Designing a minibinder against a Pseudomonadota nucleotidyl transferase domain

The target is a polymerase nucleotidyl transferase domain-containing protein from Pseudomonadota.

Target sequence: MTAGEIATYLLGSCRSLEQFEAYMFGSALRGIGEDVDILVVGPGGEALLQLKRELRAAGEFLPLHVLYMLPSEERRTDFVARQKCVPLRRLMAAVES

Starting binder: MSEVEKWVRENEDEILELAAEKSGLPSAPSRKPFKVRILAIEPVDGDIVKVTIIPEDGDDELDEIELHFPVDDEELAEAASEPADVVIA

In silico complex, binder last:
């Protein structure tokens, strides 16, 4: 699957992602490697627990490696900028165009 | 005391506050004290230490919580090489 196909699948199958900012990073963006690196940034608590359940289920079909961050964690680490993360919605939109 | 345990003790309050926020609990002083076990401290890309914790009463992978802290390169290398098994409250 391409990065755009993966993004489309995850956004379609994991409804809780509506509450999060989701990104792809790492070698999957370059079309190499086996693992799919995903960052999700958003609330903790029940929303996060439900998202973890959904992404665990998606991980049965994709080799997902998921990092879960609060917005405060992402701000302190600057992970999106430093790792050049690409929003899943941008990857999905590129396929549709 | 190991460098990992020293780092944990120096950052104990930040670890507990972040754990509470990720669990949907209120900030101190409004919340009751709680205990967590630190299961692992690992480097990840981007000069980050990932601290995996579980609440003392948790027993499932979904009860595990991952915390992310920025670290210097030297701290990152040492965190990567050490096991963690520390309880904080």
């Amino acid at each position: 699957m391409t990065a755009g196909e993966i993004a489309t699948y995850l956004l379609g199958s994991c409804r809780s992602l509506e509450q999060f900012e989701a990104y792809m990073f790492g070698s999957a963006l370059r079309g190499i490697g086996e693992d799919v690196d995903i960052l999700v940034v958003g609330p903790g608590g029940e929303a996060l627990l439900q998202l973890k359940r959904e992404l665990r289920a998606a991980g049965e079909f994709l080799p997902l490696h998921v990092l879960y961050m609060l917005p405060s964690e992402e701000r302190r680490t600057d992970f999106v900028a430093r790792q050049k993360c690409v929003p899943l919605r941008r990857l999905m939109a590129a396929v549709e165009s | 005391m190991s460098e990992v345990e020293k780092w944990v003790r120096e950052n104990e309050d930040e670890i507990l506050e972040l754990a509470a926020e990720k669990s949907g609990l209120p900030s101190a002083p409004s919340r009751k004290p709680f205990k967590v076990r630190i299961l692992a401290i690992e480097p990840v890309d981007g000069d980050i230490v990932k601290v995996t914790i579980i609440p003392e009463d948790g027993d499932d992978e979904l009860d595990e919580i991952e915390l992310h802290f920025p670290v210097d390169d030297e701290e990152l290398a040492e965190a990567a090489s050490e096991p963690a098994d520390v309880v904080i409250a």

All structures and binding changes here are computed predictions, not measurements.

Round 1 makes E21A, K22R and D60A in the starting binder, the current lead. Glu21 rests on target Leu70, and Asp60 grazes target Arg56. Lys22 lies against the target's Leu48, Met69 and Leu70, hydrogen-bonds to its Gly45 and Tyr68 backbones, and pairs with its Glu73. Which way would binding move?

Prediction: Downward, most likely. Ala21 still reaches Leu70, while Ala60 touches nothing. Arg22 keeps the polar bonds but leaves Leu48 and Met69, so its broader tip may fit less well.

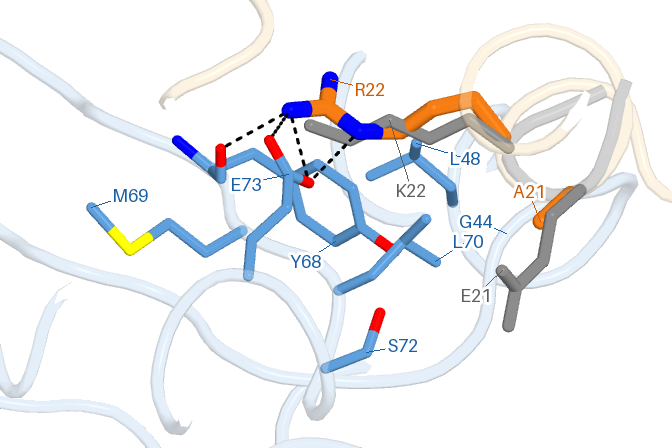
K22R and E21A are shown near target Leu48, Leu70 and Glu73, with old side chains gray, new ones orange and target residues blue. These views use one predicted model apiece and draw its polar contacts as dashes; the text counts only contacts that most of the models share.

Round 2 tries E21D, G46N and D47N. Glu21 contacts target Leu70, loop residue Gly46 skims target Arg82 and Gln83, and Asp47 forms a salt bridge with Arg82. Do these substitutions compromise binding?

Prediction: No, they match the lead. Asp21 holds its contact, Asn46 makes none, and Asn47 leans on Arg82, suggesting that the salt bridge is dispensable.

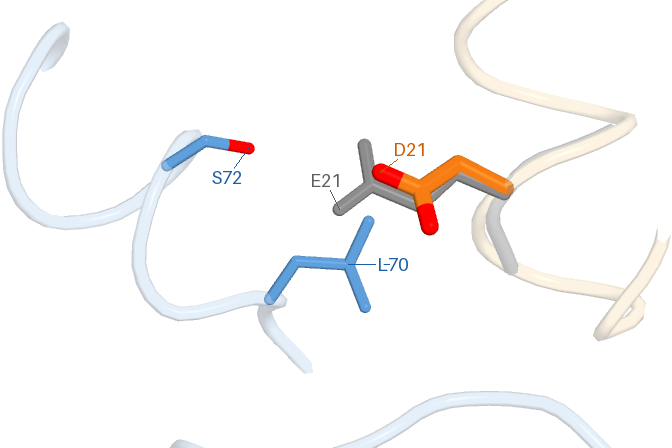
E21D is shown with target Leu70 and Ser72.

Round 3 combines E21L, beside target Leu70, with L62T, where a loop leucine lies against target Lys52 and Arg56. Before ordering this pair, should we expect it to hurt binding?

Prediction: No, it is essentially neutral. Leu21 keeps the contact and Thr62 loses its partners, so neither site seems to depend on a large hydrophobic group.

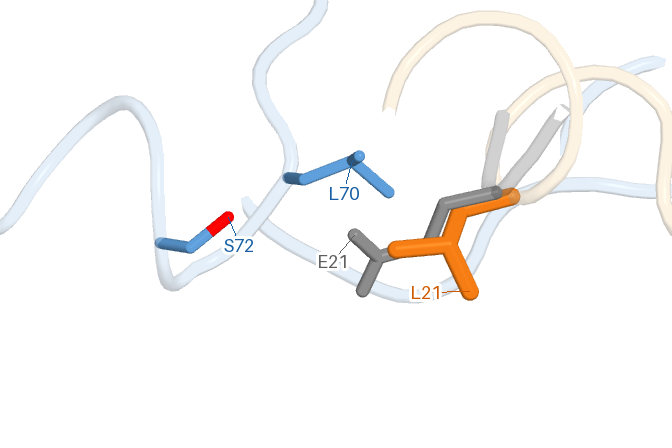
E21L is shown with target Leu70 and Ser72.

Round 4 pairs K22R, at the lysine bridging to target Glu73, with E64R, where the loop backbone hydrogen-bonds to target Lys52. Where would binding go?

Prediction: Sharply downward. Arg64 keeps the backbone bond, but binder Glu66 loses its salt bridge to Lys52, and Arg22 again leaves Leu48 and Met69. Added positive charge near Lys52 may compound a poor fit at 22.

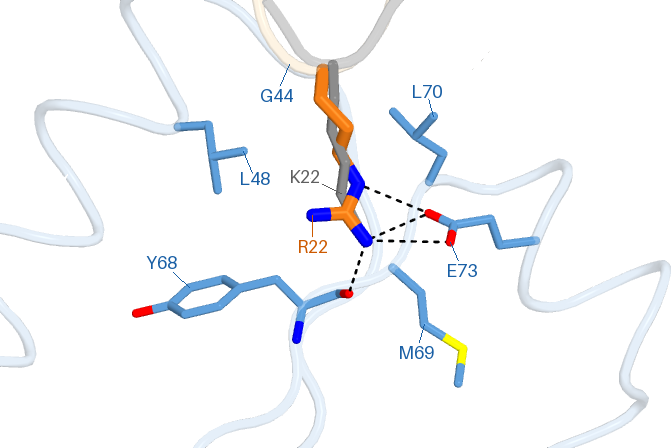
K22R is shown with target Leu48, Met69 and Glu73.

Round 5 makes K22R and L62Y, replacing the lysine against target Leu48 and Met69 and the leucine against target Lys52 and Arg56. Is binding compromised?

Prediction: Yes. Tyr62 only brushes target Leu49, and binder Glu64 and Glu66 let go of Lys52. Arg22 gives up the same packing as before, making it the likely shared problem.

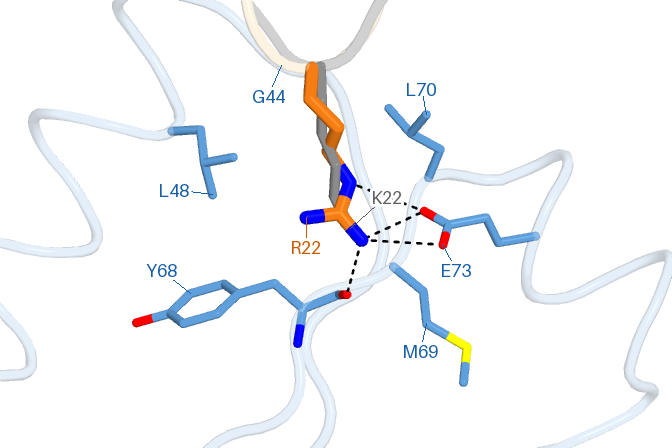
K22R is shown with target Leu48, Tyr68 and Leu70.

Round 6 brings L18Q, G46K and L67M. Helix residue Leu18 sits on target Leu70 and Glu73, Gly46 skims target Arg82 and Gln83, and the binder's Leu67 grazes Glu73. Would ordering these cost any binding?

Prediction: Yes, binding suffers. Lys46 finds no partner, Met67 stays marginal, and Gln18 loses Leu70. A polar side chain may cover that leucine poorly.

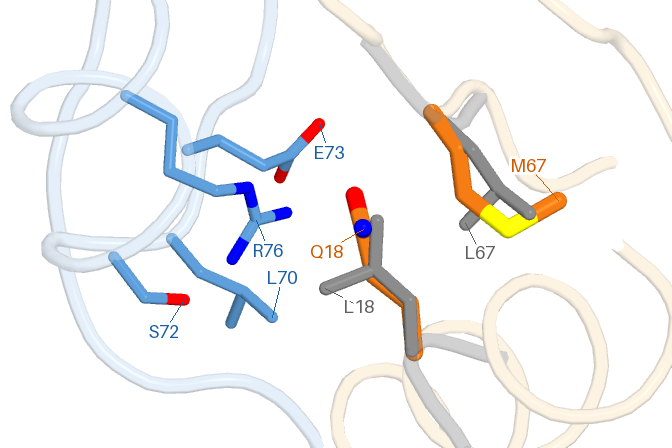
L18Q and L67M are shown with target Leu70, Glu73 and Arg76.

Round 7 tests D47Q, at the salt bridge to target Arg82, and P70L, where a strand proline rests on target Arg76. Which direction does binding take?

Prediction: Probably neither; it stays flat. Both new side chains only brush the target, so the original contacts may contribute little.

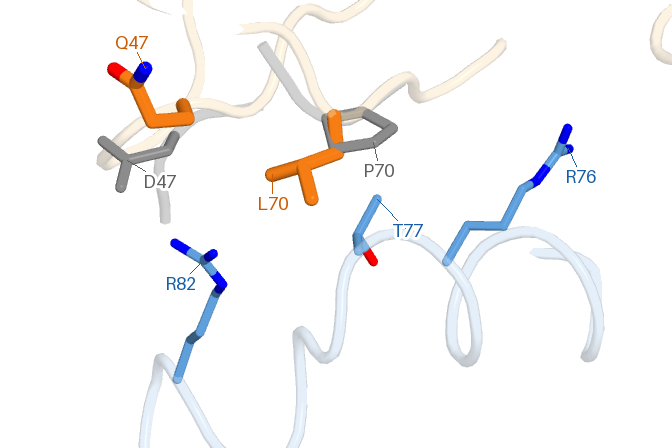
P70L and D47Q are shown with target Arg76, Thr77 and Arg82.

Round 8 introduces K22E, D47Q and E64R. Lys22 pairs with target Glu73, Asp47 pairs with target Arg82, and the Glu64 backbone bonds to target Lys52. Does this set weaken binding?

Prediction: Yes, severely. Glu22 puts negative charge beside Glu73 and loses the bond to target Tyr68, while binder Glu66 parts from Lys52. Repulsion is a likely cause, and Arg64 may add to it.

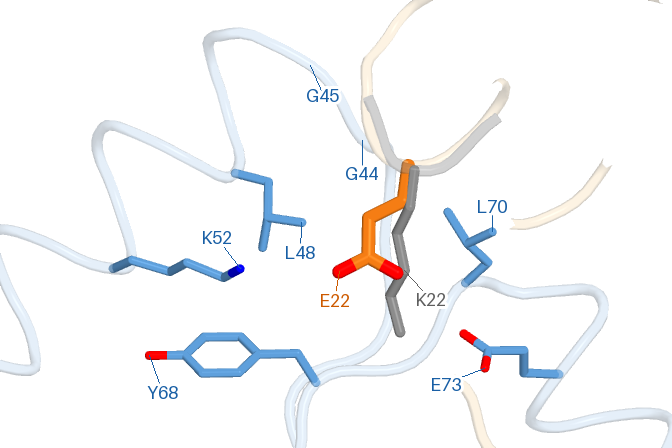
K22E is shown with target Leu48, Tyr68 and Glu73.

Round 9 makes S23L and H68F. Ser23 grazes target Gly45. His68, on a strand, lies against target Met69 and hydrogen-bonds to target Glu73 and the Tyr68 backbone. Before they go on order, do these hurt binding?

Prediction: No, they help, and both enter the current lead. Phe68 keeps a backbone bond to Glu73 and nestles against target Leu67, Met69 and Glu73, while Leu23 stays peripheral. Covering this hydrophobic patch plausibly outweighs histidine's lost hydrogen bonds, though neither substitution is tested alone.

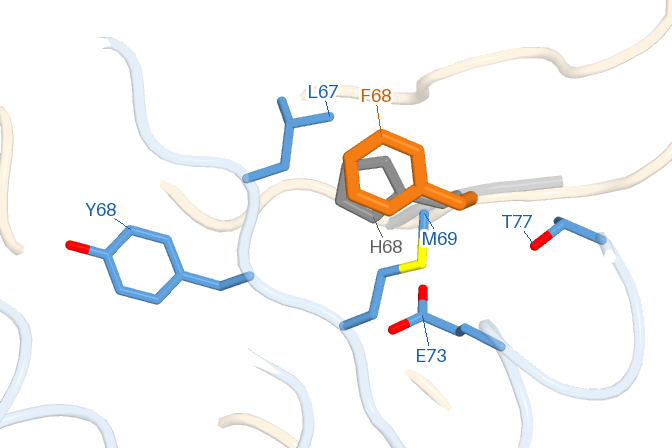
H68F is shown with target Leu67, Met69 and Glu73.

Round 10 applies L62A and E64F to the loop, where Leu62 contacts target Lys52 and Arg56 and Glu64 bonds to Lys52. How would binding shift?

Prediction: It probably stays level. Ala62 and Phe64 make only glancing contact, suggesting that neither original interaction is essential.

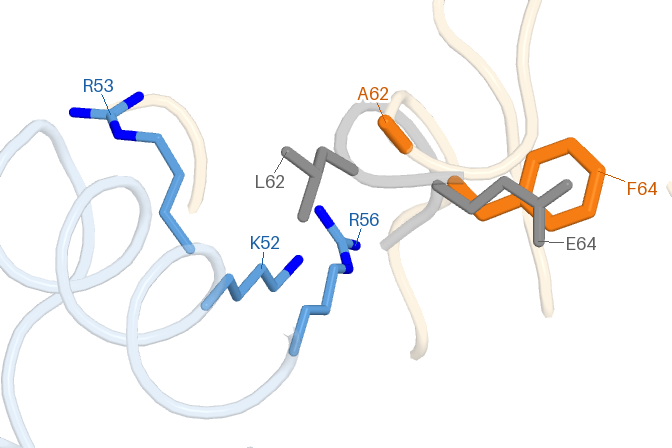
L62A and E64F are shown with target Lys52 and Arg56.

Round 11 tries K22H, G24L and I48L. Lys22 bonds to target Gly45, Tyr68 and Glu73, Gly24 skims Gly45, and Ile48 rests on target Thr77. Do they compromise binding?

Prediction: Yes. Leu24 stays marginal and the binder's Leu48 adds target Phe79. His22 hydrogen-bonds to Glu73 but loses the salt bridge and both backbone links, probably lacking lysine's reach and charge.

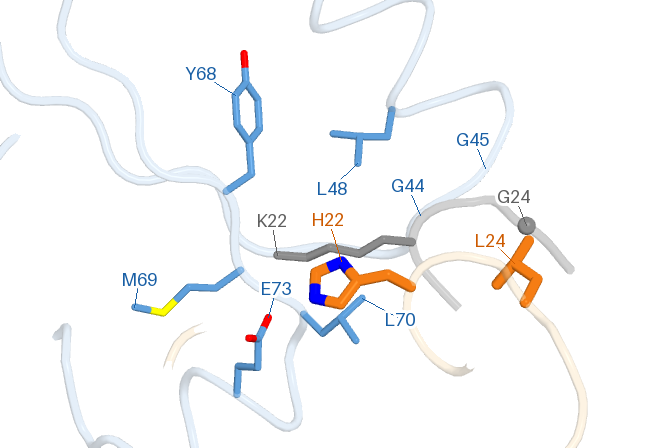
K22H and G24L are shown with target Gly45, Tyr68 and Glu73.

Round 12 combines D47W, at the bridge to target Arg82, with F68T, at the ring against target Leu67, Met69 and Glu73. Would an order for this pair sacrifice binding?

Prediction: Yes, a great deal. Trp47 makes no lasting contact, and Thr68 keeps only Met69 and the backbone bond. Since position 47 tolerates losing its bridge, the missing ring is the likelier cause.

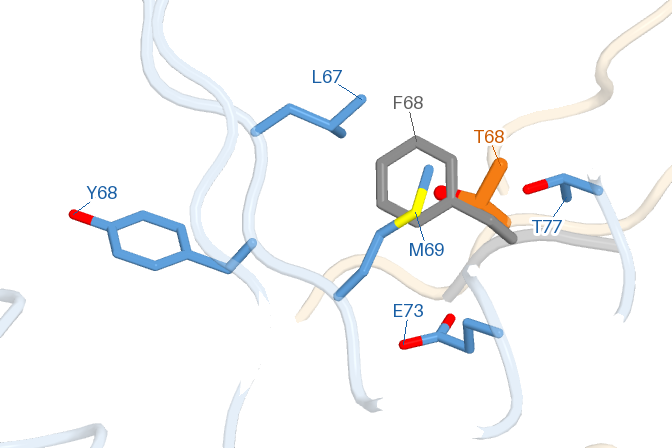
F68T is shown with target Leu67, Met69 and Glu73.

Round 13 makes L62H and L67I. Leu62 lies against target Lys52 and Arg56, and binder Leu67 grazes target Glu73. Does binding rise or fall?

Prediction: Most likely neither. His62 gains a backbone hydrogen bond with Arg56 but leaves Lys52, perhaps an even trade, and Ile67 remains marginal.

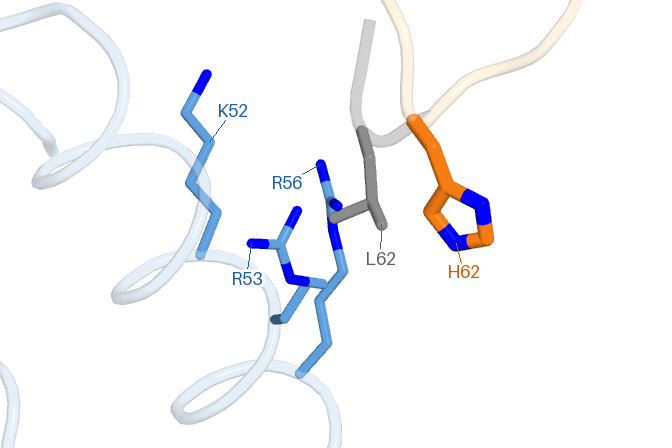
L62H is shown with target Lys52 and Arg56.

Round 14 tests E21Q, D60N and L62A. Glu21 touches target Leu70, Asp60 now pairs with target Arg56, and Leu62 contacts that arginine and target Lys52. Is binding impaired?

Prediction: No, it matches the lead. Gln21 keeps its contact, while Asn60 and Ala62 largely release the target, again suggesting that these loop contacts matter little.

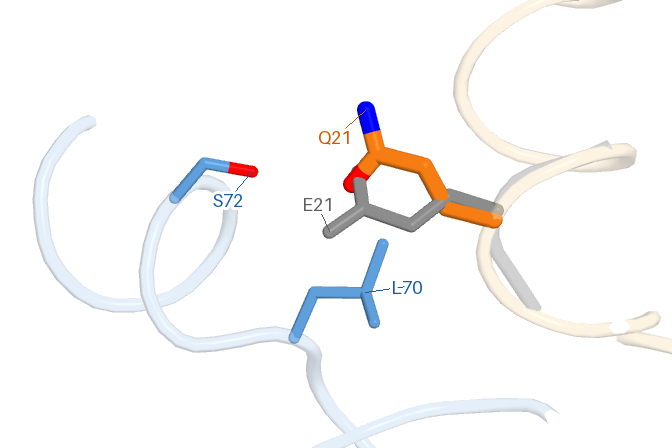
E21Q is shown with target Leu70 and Ser72.

Round 15 pairs D47E, at the bridge to target Arg82, with L67Y, at the strand leucine grazing target Glu73. Before ordering, should we expect harm to binding?

Prediction: Yes, it suffers badly. Glu47 keeps the bridge and Tyr67 only skims the target, but binder Phe68 loses its packing against Glu73, and Lys22 leaves target Met69. Tyrosine's bulk may disturb the strand, though these small changes hardly explain so large a drop.

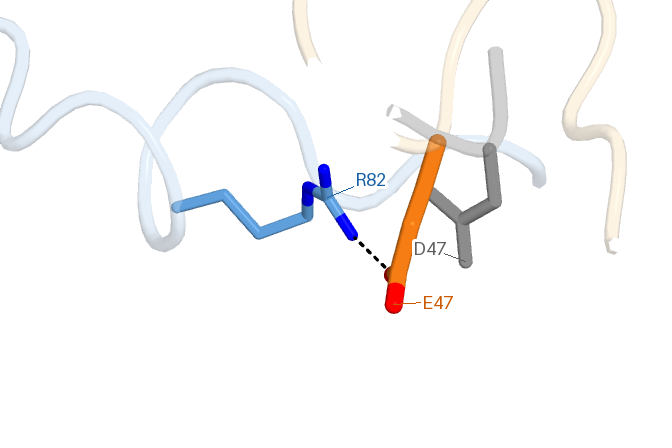
D47E is shown with target Arg82.

Round 16 introduces G46P, D63E and F69L. Loop residues Gly46 and Asp63 have no lasting target contact, and strand residue Phe69 grazes target Thr77. Which way would binding move?

Prediction: Upward, most likely, and all three join the current lead. Glu63 forms a salt bridge with target Arg56 as binder Asp60 gives up its own, while Pro46 and Leu69 add no contacts. Glutamate's longer reach or proline's rigidity could help, but their effects cannot be separated.

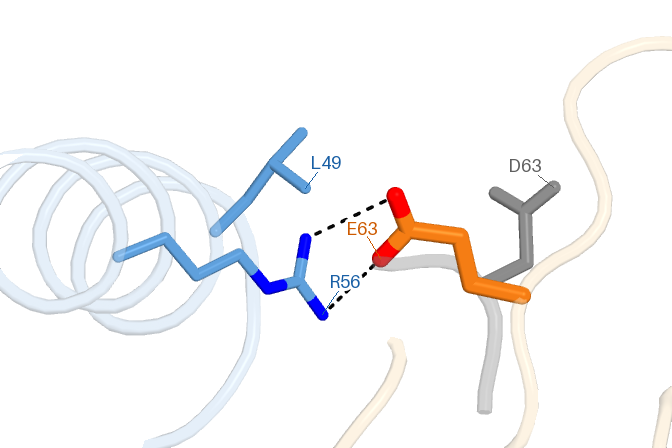
D63E is shown with target Leu49 and Arg56.

Round 17 makes E14L and D60P. Helix residue Glu14 pairs with target Arg76, and Asp60 now has no target partner. Do these compromise binding?

Prediction: No, binding holds even. Pro60 stays clear of the target, and Leu14 lies against Arg76, perhaps replacing the charge pair with comparable packing.

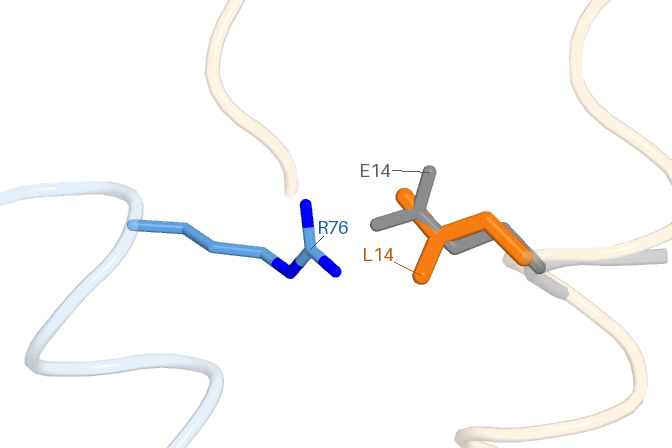
E14L is shown with target Arg76.

Round 18 tries E21H and P70E, where Glu21 rests on target Leu70 and Pro70 on target Arg76. Would ordering them set binding back?

Prediction: Yes. His21 keeps its contact, and Glu70 only brushes Arg76 without forming a salt bridge. Leucine at 70 also loosens that contact, with no predicted penalty, so the contacts leave this decline unexplained.

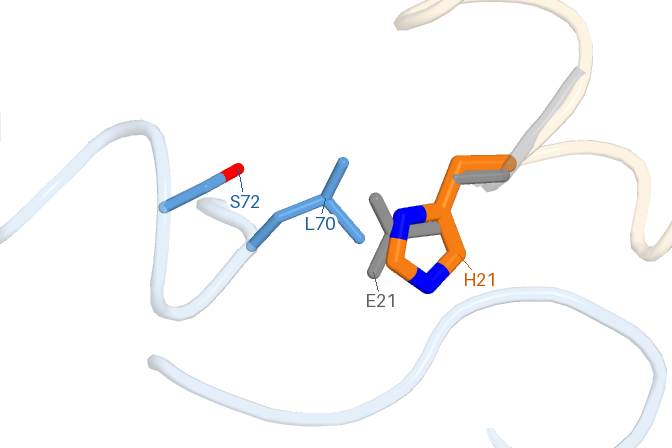
E21H is shown with target Leu70 and Ser72.

Round 19 combines L18T, K22E and E64Y. Leu18 lies against target Glu73, Lys22 pairs with it, and Glu64 now just skims target Lys52. Where would binding head?

Prediction: Steeply downward. Thr18 gains a hydrogen bond to target Arg76 and Tyr64 stays marginal, but Glu22 loses target Tyr68 and Leu70 and faces Glu73 with like charge. Repulsion again seems the likeliest cause.

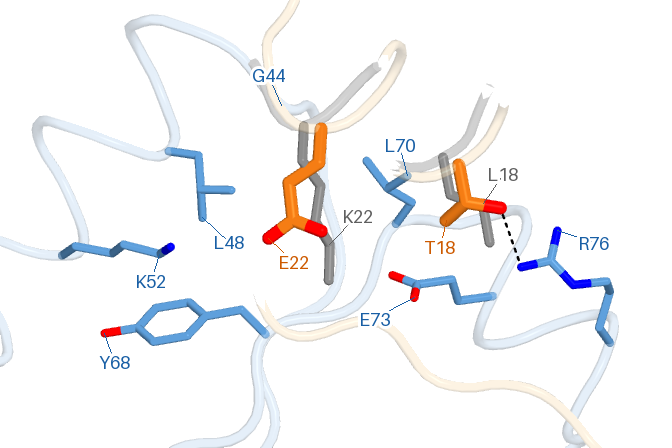
K22E and L18T are shown with target Leu70, Glu73 and Arg76.

The best design overall comes from round 16 and carries S23L, G46P, D63E, H68F and F69L. It is predicted to bind better than the start, with a confidently modelled interface.

Final binder: MSEVEKWVRENEDEILELAAEKLGLPSAPSRKPFKVRILAIEPVDPDIVKVTIIPEDGDDELEEIELFLPVDDEELAEAASEPADVVIA

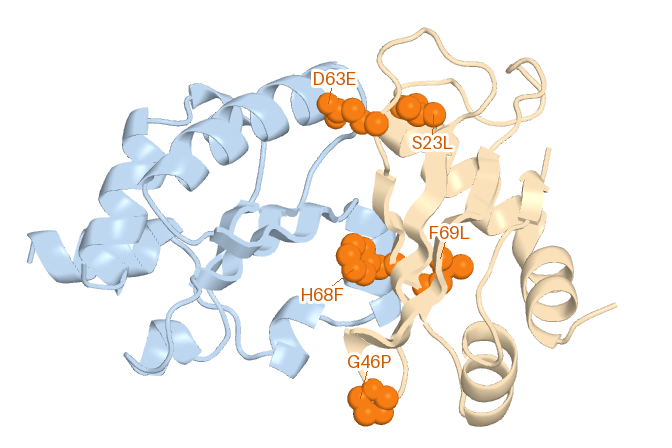
The final complex shows the target in pale blue, the binder in pale orange and the changed side chains as orange spheres.

The predictions favor a binder built around Lys22 and Phe68, though every round changes several residues at once. Lysine's slender chain fits against target Leu48 and Leu70 while its charge meets target Glu73, and the phenyl ring covers target Leu67 and Met69. Supporting choices are leucine at binder position 18 and acidic residues at 45 and 63, facing target Arg82 and Arg56. Binder positions 14, 21, 47, 60 and 62 each accept some substitutions, and leucine or isoleucine suits 67.

The modelled results argue against arginine, histidine and especially glutamate at 22, and against a small polar residue at 68. More tentatively, they discourage arginine at 64, tyrosine at 67, polar residues at 18, and His21 together with Glu70.